The target is a TrkA-N domain-containing protein.

Target sequence: MADISAIVAGPDAEDLAGELESHDVAVSHIDGAVTGGTLDDAGIDDAALFVLTDLTEATGIAVAKERNPDVRAIVYATETLPEFAKGQTDLAVDPDLLSAAVVADELVADA

Starting minibinder sequence: SRKMTLKEALAFSLIQYYAFDEIFKVAYELEDLTGDKRIVKNAYKAMLEAVRETNKLIDEAKKEQ

Modelled complex:
Amino acid sequence: MADISAIVAGPDAEDLAGELESHDVAVSHIDGAVTGGTLDDAGIDDAALFVLTDLTEATGIAVAKERNPDVRAIVYATETLPEFAKGQTDLAVDPDLLSAAVVADELVADA
Amino acid sequence: SRKMTLKEALAFSLIQYYAFDEIFKVAYELEDLTGDKRIVKNAYKAMLEAVRETNKLIDEAKKEQ
């Protein structure tokens, strides 16, 4: 089984981190600004997944991809994705439409 | 000149976010019309630089509180 790590940036009311951990994914959290520094501290260089739940930090997707071009960027939020993020977001899911359990299954199957 | 407050730096960050939202709409339209892949590529580079500088302003403002 390959070791998979993920970063969850923003609030996690649906406990996506818990669902990912149930699949043996190591999860690091960013609680505030998504910057080069906070991404480095969270392990972006080795992360398979970057999950963003707070779209005010959506510019962080571009920073994450700059540091790790292979990372999959996932938006788990109800808001409309800004135009600058659409080309770099690999999956955008509305929590009101798909549960964290379903999303975690999908993310692990594709990793 | 005076130092930027945290509230001002955060407001600028928000304005910048929406400005890039509009800029990328135009950048994608121009790429579609011209076939020039550099337009969107250069927009991403400009956005990354702007975000780095704005995060510095926010960090500096936090230290002043």
């Amino acid at each position: 089984m390959a070791d998979i790590s993920a970063i969850v940036a923003g609030p996690d009311a649906e406990d996506l981190a818990g669902e990912l951990e149930s699949h043996d994914v190591a999860v690091s959290h960013i609680d505030g600004a998504v910057t080069g520094g906070t991404l480095d501290d969270a392990g972006i260089d080795d992360a398979a997944l970057f999950v963003l739940t707070d779209l005010t930090e959506a510019t962080g997707i571009a920073v994450a991809k700059e540091r790790n071009p292979d990372v999959r960027a996932i938006v788990y939020a109800t808001e409309t994705l800004p135009e600058f993020a659409k080309g770099q977001t690999d999956l955008a899911v509305d929590p009101d439409l798909l549960s964290a359990a379903v999303v975690a299954d999908e993310l692990v199957a594709d990793a | 000149s005076r130092k930027m407050t945290l509230k001002e730096a955060l407001a600028f960050s928000l304005i910048q976010y929406y400005a890039f939202d509009e800029i990328f709409k135009v950048a994608y339209e121009l790429e579609d019309l011209t076939g020039d892949k550099r337009i969107v590529k250069n927009a991403y580079k400009a956005m990354l630089e702007a975000v780095r500088e704005t995060n510095k302003l926010i960090d500096e403002a936090k230290k002043e509180q």

Every structure and binding change here is a computational prediction, not an experimental observation.

We begin with two replacements in the binder, V26→K in helix 1 and N55→D in helix 2. V26 has no steady partner on the target, while N55 rests against the target's T35. According to the structural model, the pair increases binding, so this becomes the parent sequence, the one we build on. K26 makes no lasting contact and D55 stays against T35, but elsewhere the binder's L14 now meets the target's T56, and its I58 and D59 reach T35. The helices may sit better, though we cannot credit either replacement alone.

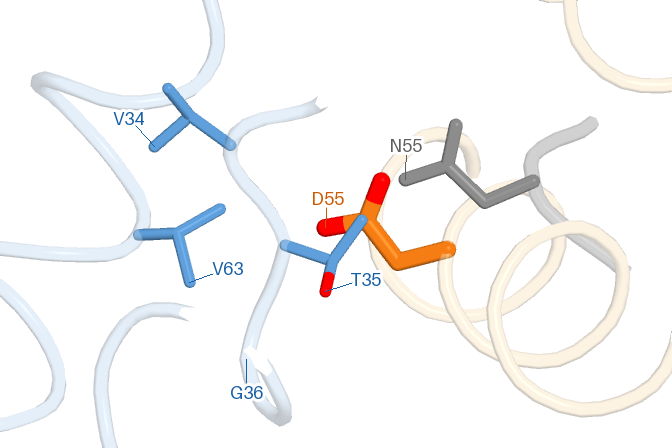
N55→D near the target's T35, with the old side chain gray, the new one orange and target residues blue. Each close-up shows one of several predicted models, with close polar atoms joined by dashes; the text goes by what most predictions agree on, which may be fewer bonds.

Next come L14→T and Y28→W in helix 1, where L14 touches the target's T56 and Y28 its E83. Predicted binding is about unchanged, and we keep the parent sequence. T14 lets go of T56 and W28 only grazes E83, which suggests that neither original contact contributes much.

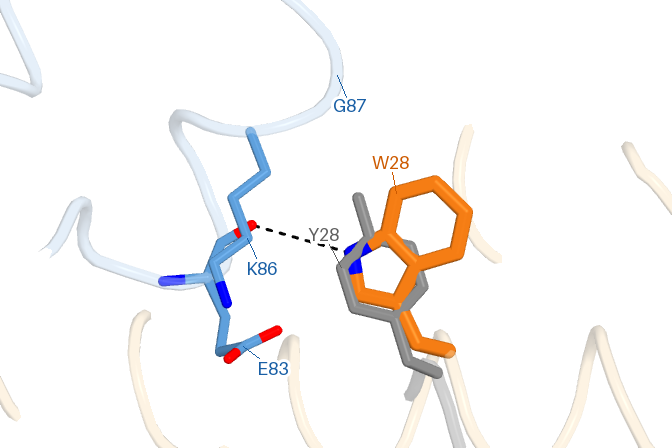
Y28→W beside the target's E83, K86 and G87.

Now take I15→E, at a helix 1 position with no stable contact, and D55→N, which restores asparagine beside the target's T35. What this produces in the model is weaker binding, and the variant is dropped. It cannot be placed reliably on the target, so contacts cannot tell us whether the new charge or the reversal is responsible.

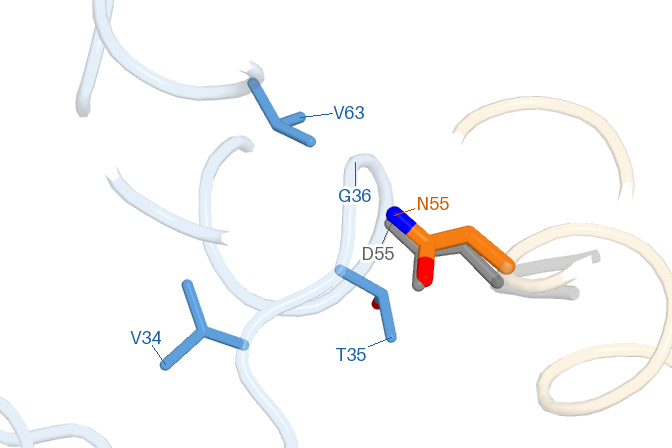
D55→N near the target's V34, T35 and G36.

The next step pairs F24→M in helix 1 with M47→A in helix 2. Both original residues lie against the target's F84, and F24 also touches E83. The variant is predicted to bind less tightly than the parent sequence, which stays. No dependable pose emerges, but giving up a ring and most of a methionine plausibly leaves the hydrophobic F84 poorly covered.

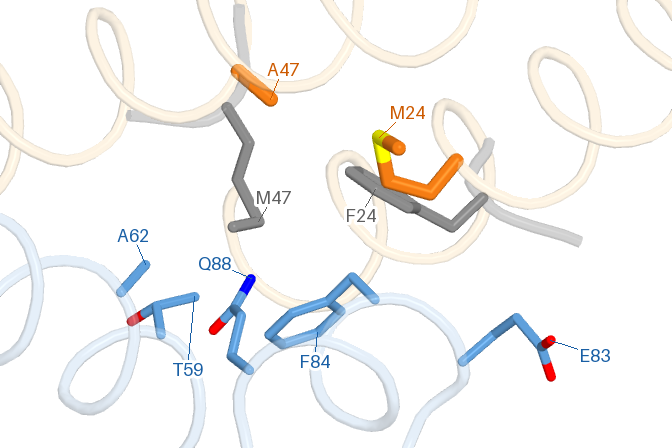
F24→M and M47→A around the target's E83 and F84.

Consider D21→K with I58→L. D21, in helix 1, sits against the target's P82 and F84 and hydrogen-bonds to the backbone of E83; I58, in helix 2, touches T35. These replacements greatly weaken computed binding and are discarded. The pose is uncertain. Lysine cannot accept a hydrogen bond as aspartate can, so it is a reasonable suspect, although the leucine may contribute.

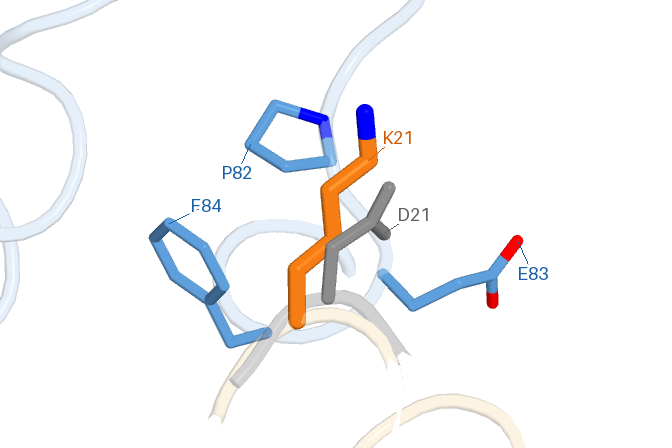
D21→K, laid onto the earlier design's pose, with the target's P82, E83 and F84.

We then combine L14→T, D21→N and Y28→K in helix 1. The original residues touch the target's T56, its P82 to F84 stretch, and E83, respectively. The model says binding decreases, so the parent sequence stands. N21 keeps the aspartate's contacts, T14 loses T56, and K28 scarcely reaches E83 despite their opposite charges. Since T14 was tolerated earlier, suspicion falls more on the other two.

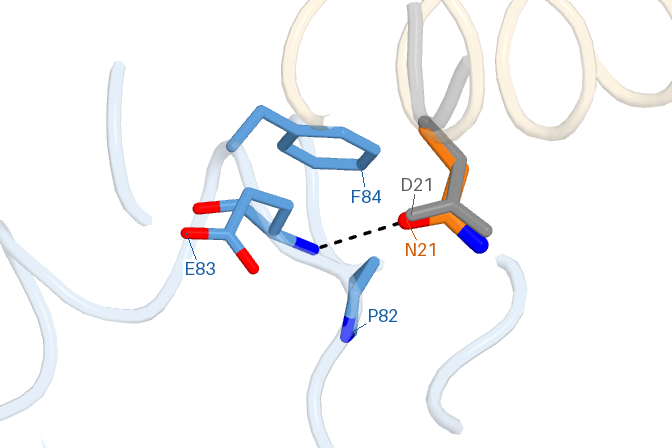
D21→N beside the target's P82, E83 and F84.

In this step Y28→K comes with I58→Y, changing residues that lean on the target's E83 and T35. Against the parent sequence, the prediction is a poorer binder, and we set it aside. K28 touches E83, while Y58 contacts A33 and T35 and hydrogen-bonds to the A33 backbone. However, the binder's D21 loses contact with F84. That loss, or the lysine shared with the previous step, may outweigh the added bond.

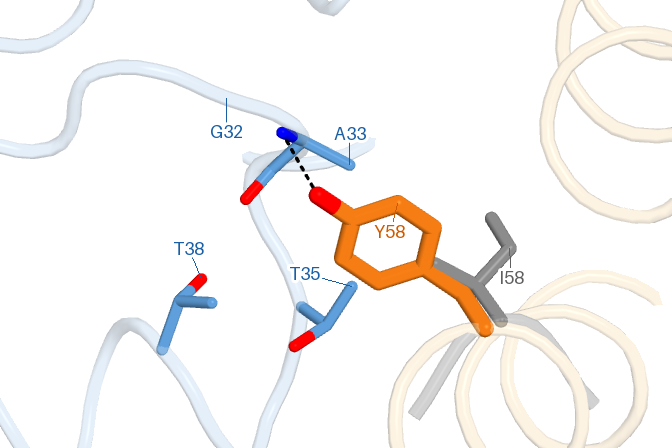
I58→Y near the target's A33 and T35.

Now we try F20→T and F24→W in helix 1. Both phenylalanines press on the target's F84, and F24 on E83 too. The result is far weaker predicted binding, and neither is kept. With no trustworthy pose, we can only infer that shrinking one side chain while enlarging the other spoils the fit around F84.

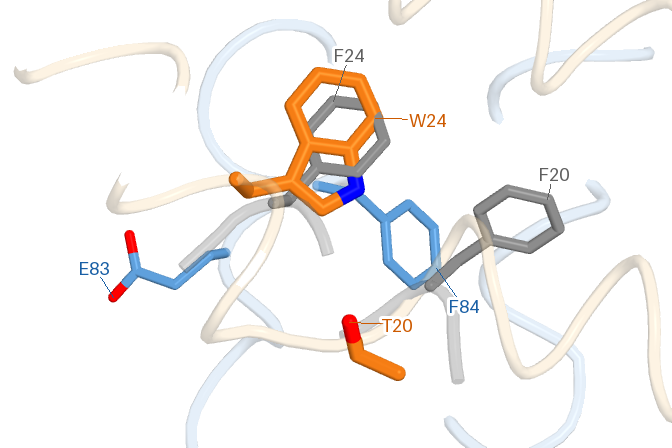
F24→W and F20→T with the target's E83 and F84.

On helix 2, we make M47→F and D59→E. M47 touches the target's F84, while D59 hydrogen-bonds to T35 and the backbone of G37. The variant is expected to bind about as tightly as the parent sequence, which we retain. F47 keeps F84 and adds T59 and A62; E59 holds T35 but loses G37. The binder's L14, F20 and I58 also lose contacts, so gains and losses may cancel.

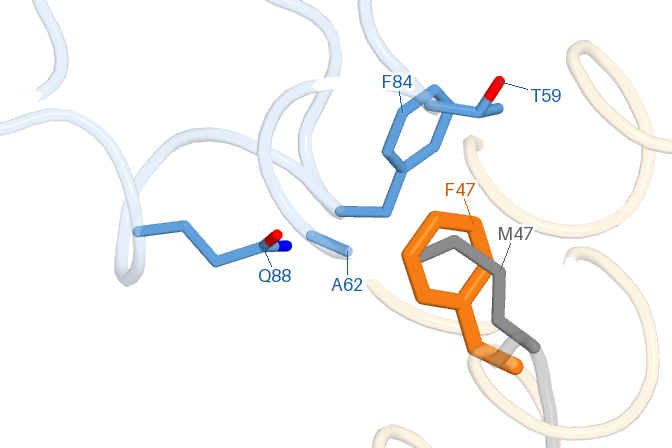
M47→F among the target's T59, A62 and F84.

Next are L14→V and F20→Y in helix 1, with L48→F in helix 2. The original residues meet the target's T56, F84 and A62, respectively. Together the replacements sharply weaken modelled binding, and we leave them behind. The model finds no convincing arrangement. Crowding by the larger residues at 20 and 48 is possible, but we cannot separate the three effects.

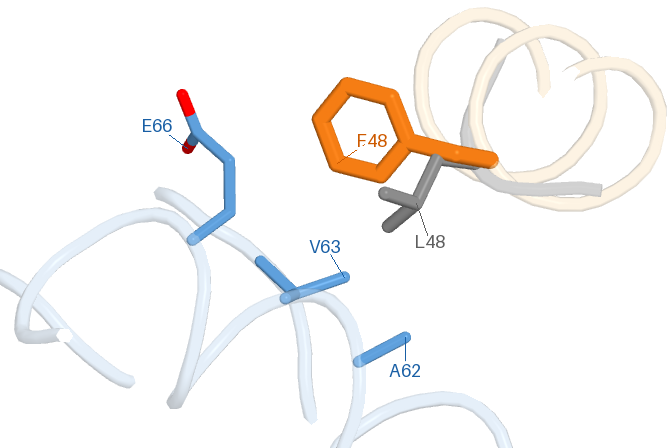
L48→F near the target's A62, V63 and E66.

Now consider S13→R in helix 1 and D55→Y in helix 2. S13 has no regular partner, and D55 touches the target's T35. According to the model, binding increases, and this becomes the parent sequence. R13 forms a salt bridge with the target's E57. Y55 lies against V34, T35, G60 and V63, hydrogen-bonding to T59 and the G60 backbone. Tyrosine seems suited to this site, with a ring to cover nonpolar surface and a hydroxyl for polar partners. Either replacement may drive the gain, which comes despite the binder's L14 losing T56.

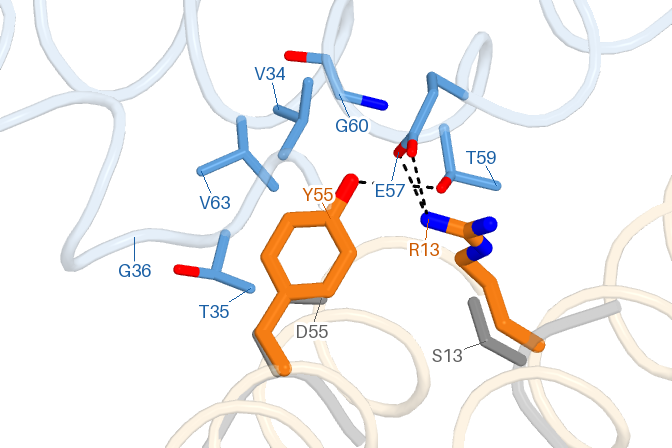
D55→Y and S13→R with the target's V34, T35, E57, T59, G60 and V63.

From there we make R13→H and K25→H in helix 1, and Y44→Q in helix 2. R13 pairs with the target's E57, K25 touches E83, and Y44 rests on Q88. The prediction is a better binder, and all three enter the parent sequence. H13 hydrogen-bonds to T59 and Q44 to Q88, while H25 only brushes E83. The binder's Y17 and Y55 also gain hydrogen bonds to the backbone of the target's L55 and V34, respectively. Together these bonds may more than repay the lost salt bridge.

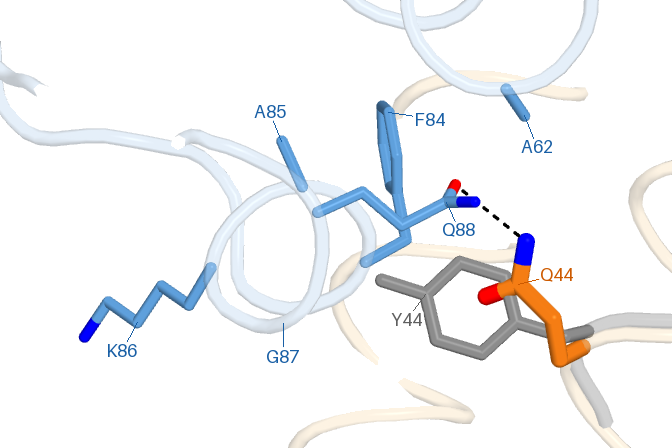
Y44→Q near the target's F84 and Q88.

The next step is L10→E with Y28→F, both in helix 1. L10 just grazes the target's A33, as Y28 does E83 and G87. What the pair produces is weaker computed binding, so the parent sequence is unchanged. E10 finds no steady partner, F28 settles against E83, and the binder's D21 now lies close to that same glutamate. Repulsion between those two acids may explain the loss.

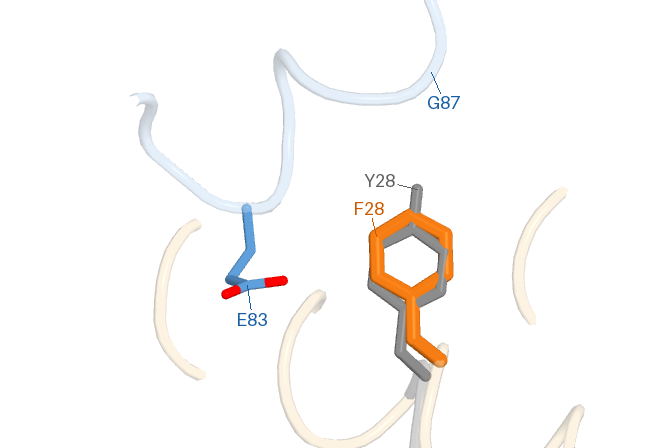
Y28→F beside the target's E83 and G87.

In helix 2 we try Y55→D and K62→M. Y55 spans the target's V34, T35, T59, G60 and V63, whereas K62 hardly reaches T38. This variant is predicted to bind far less tightly and is dropped. D55 touches T35 and bonds to the G36 backbone, but the tyrosine's other contacts vanish, and M62 has no stable partner. The binder's H13 switches from T59 to E57, Y17 loses its backbone bond, and R52 no longer lies against the target's E66. Removing the ring probably unsettles the wider interface.

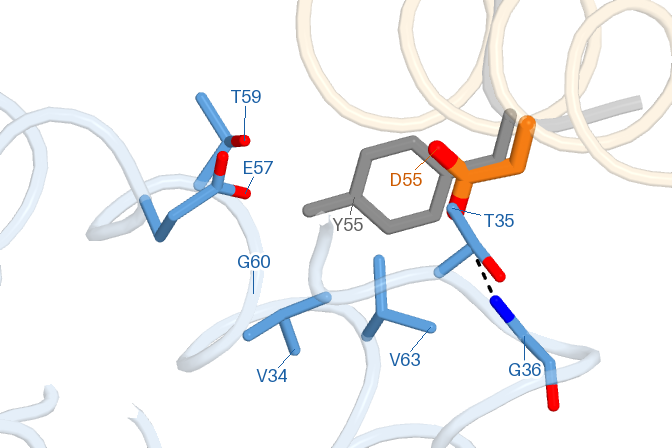
Y55→D among the target's V34, T35, G36, T59, G60 and V63.

Back in helix 1, take Y17→T and Y28→S. Y17 bonds to the backbone of the target's L55 and nestles against L55, T56, P82 and F84; Y28 only skims E83 and G87. The replacements greatly weaken predicted binding and are not kept. The binder's placement is unresolved, but Y17 is the likelier loss, since threonine is too short to span those partners.

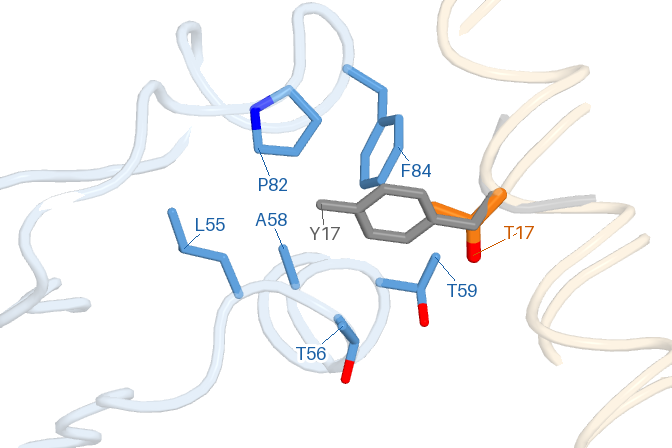
Y17→T, laid onto the earlier design's pose, with the target's L55, T56, P82 and F84.

We turn to F24→Y in helix 1 and I58→V in helix 2. F24 lies against the target's E83 and F84, and I58 against T35. According to the model, binding falls steeply, and the parent sequence stays. There is no reliable pose to explain why. The added hydroxyl may fit poorly beside F84, or the shorter valine may lose its hold on T35.

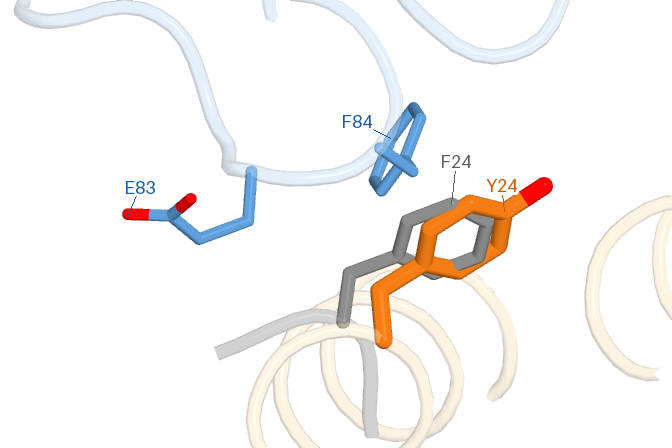
F24→Y beside the target's E83 and F84.

The best design overall therefore carries S13→H, K25→H, V26→K, Y44→Q and N55→Y. It is predicted to bind far better than the start, with a confidently modelled interface.

Final sequence: SRKMTLKEALAFHLIQYYAFDEIFHKAYELEDLTGDKRIVKNAQKAMLEAVRETYKLIDEAKKEQ

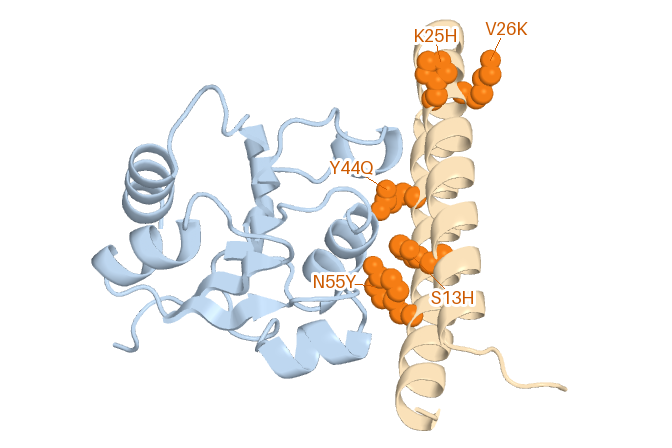
The whole final complex, with the target pale blue, the binder pale orange and side chains that differ from the start as orange spheres.

So what does this target want? Around its F84, the predictions favor a close hydrophobic fit from the binder's Y17, F20, F24 and M47, with D21 bonding to the neighboring backbone. Between the target's V34 and V63 they favor tyrosine at binder position 55, offering both packing and hydrogen bonds. Along helix 2, aliphatic L48, V51 and I58 cover the target's A62, T59 and T35. Polar partners complete the interface: binder H13 with T59, Q44 with Q88, R52 with E66, and D59 with T35 and G37.

Because replacements came in groups, the cautions are inferences. The predictions argue against shrinking the binder's tyrosines at 17 and 55, altering its phenylalanines at 20 and 24, putting lysine at 21 or 28, or pushing an acidic side chain toward the target's E83.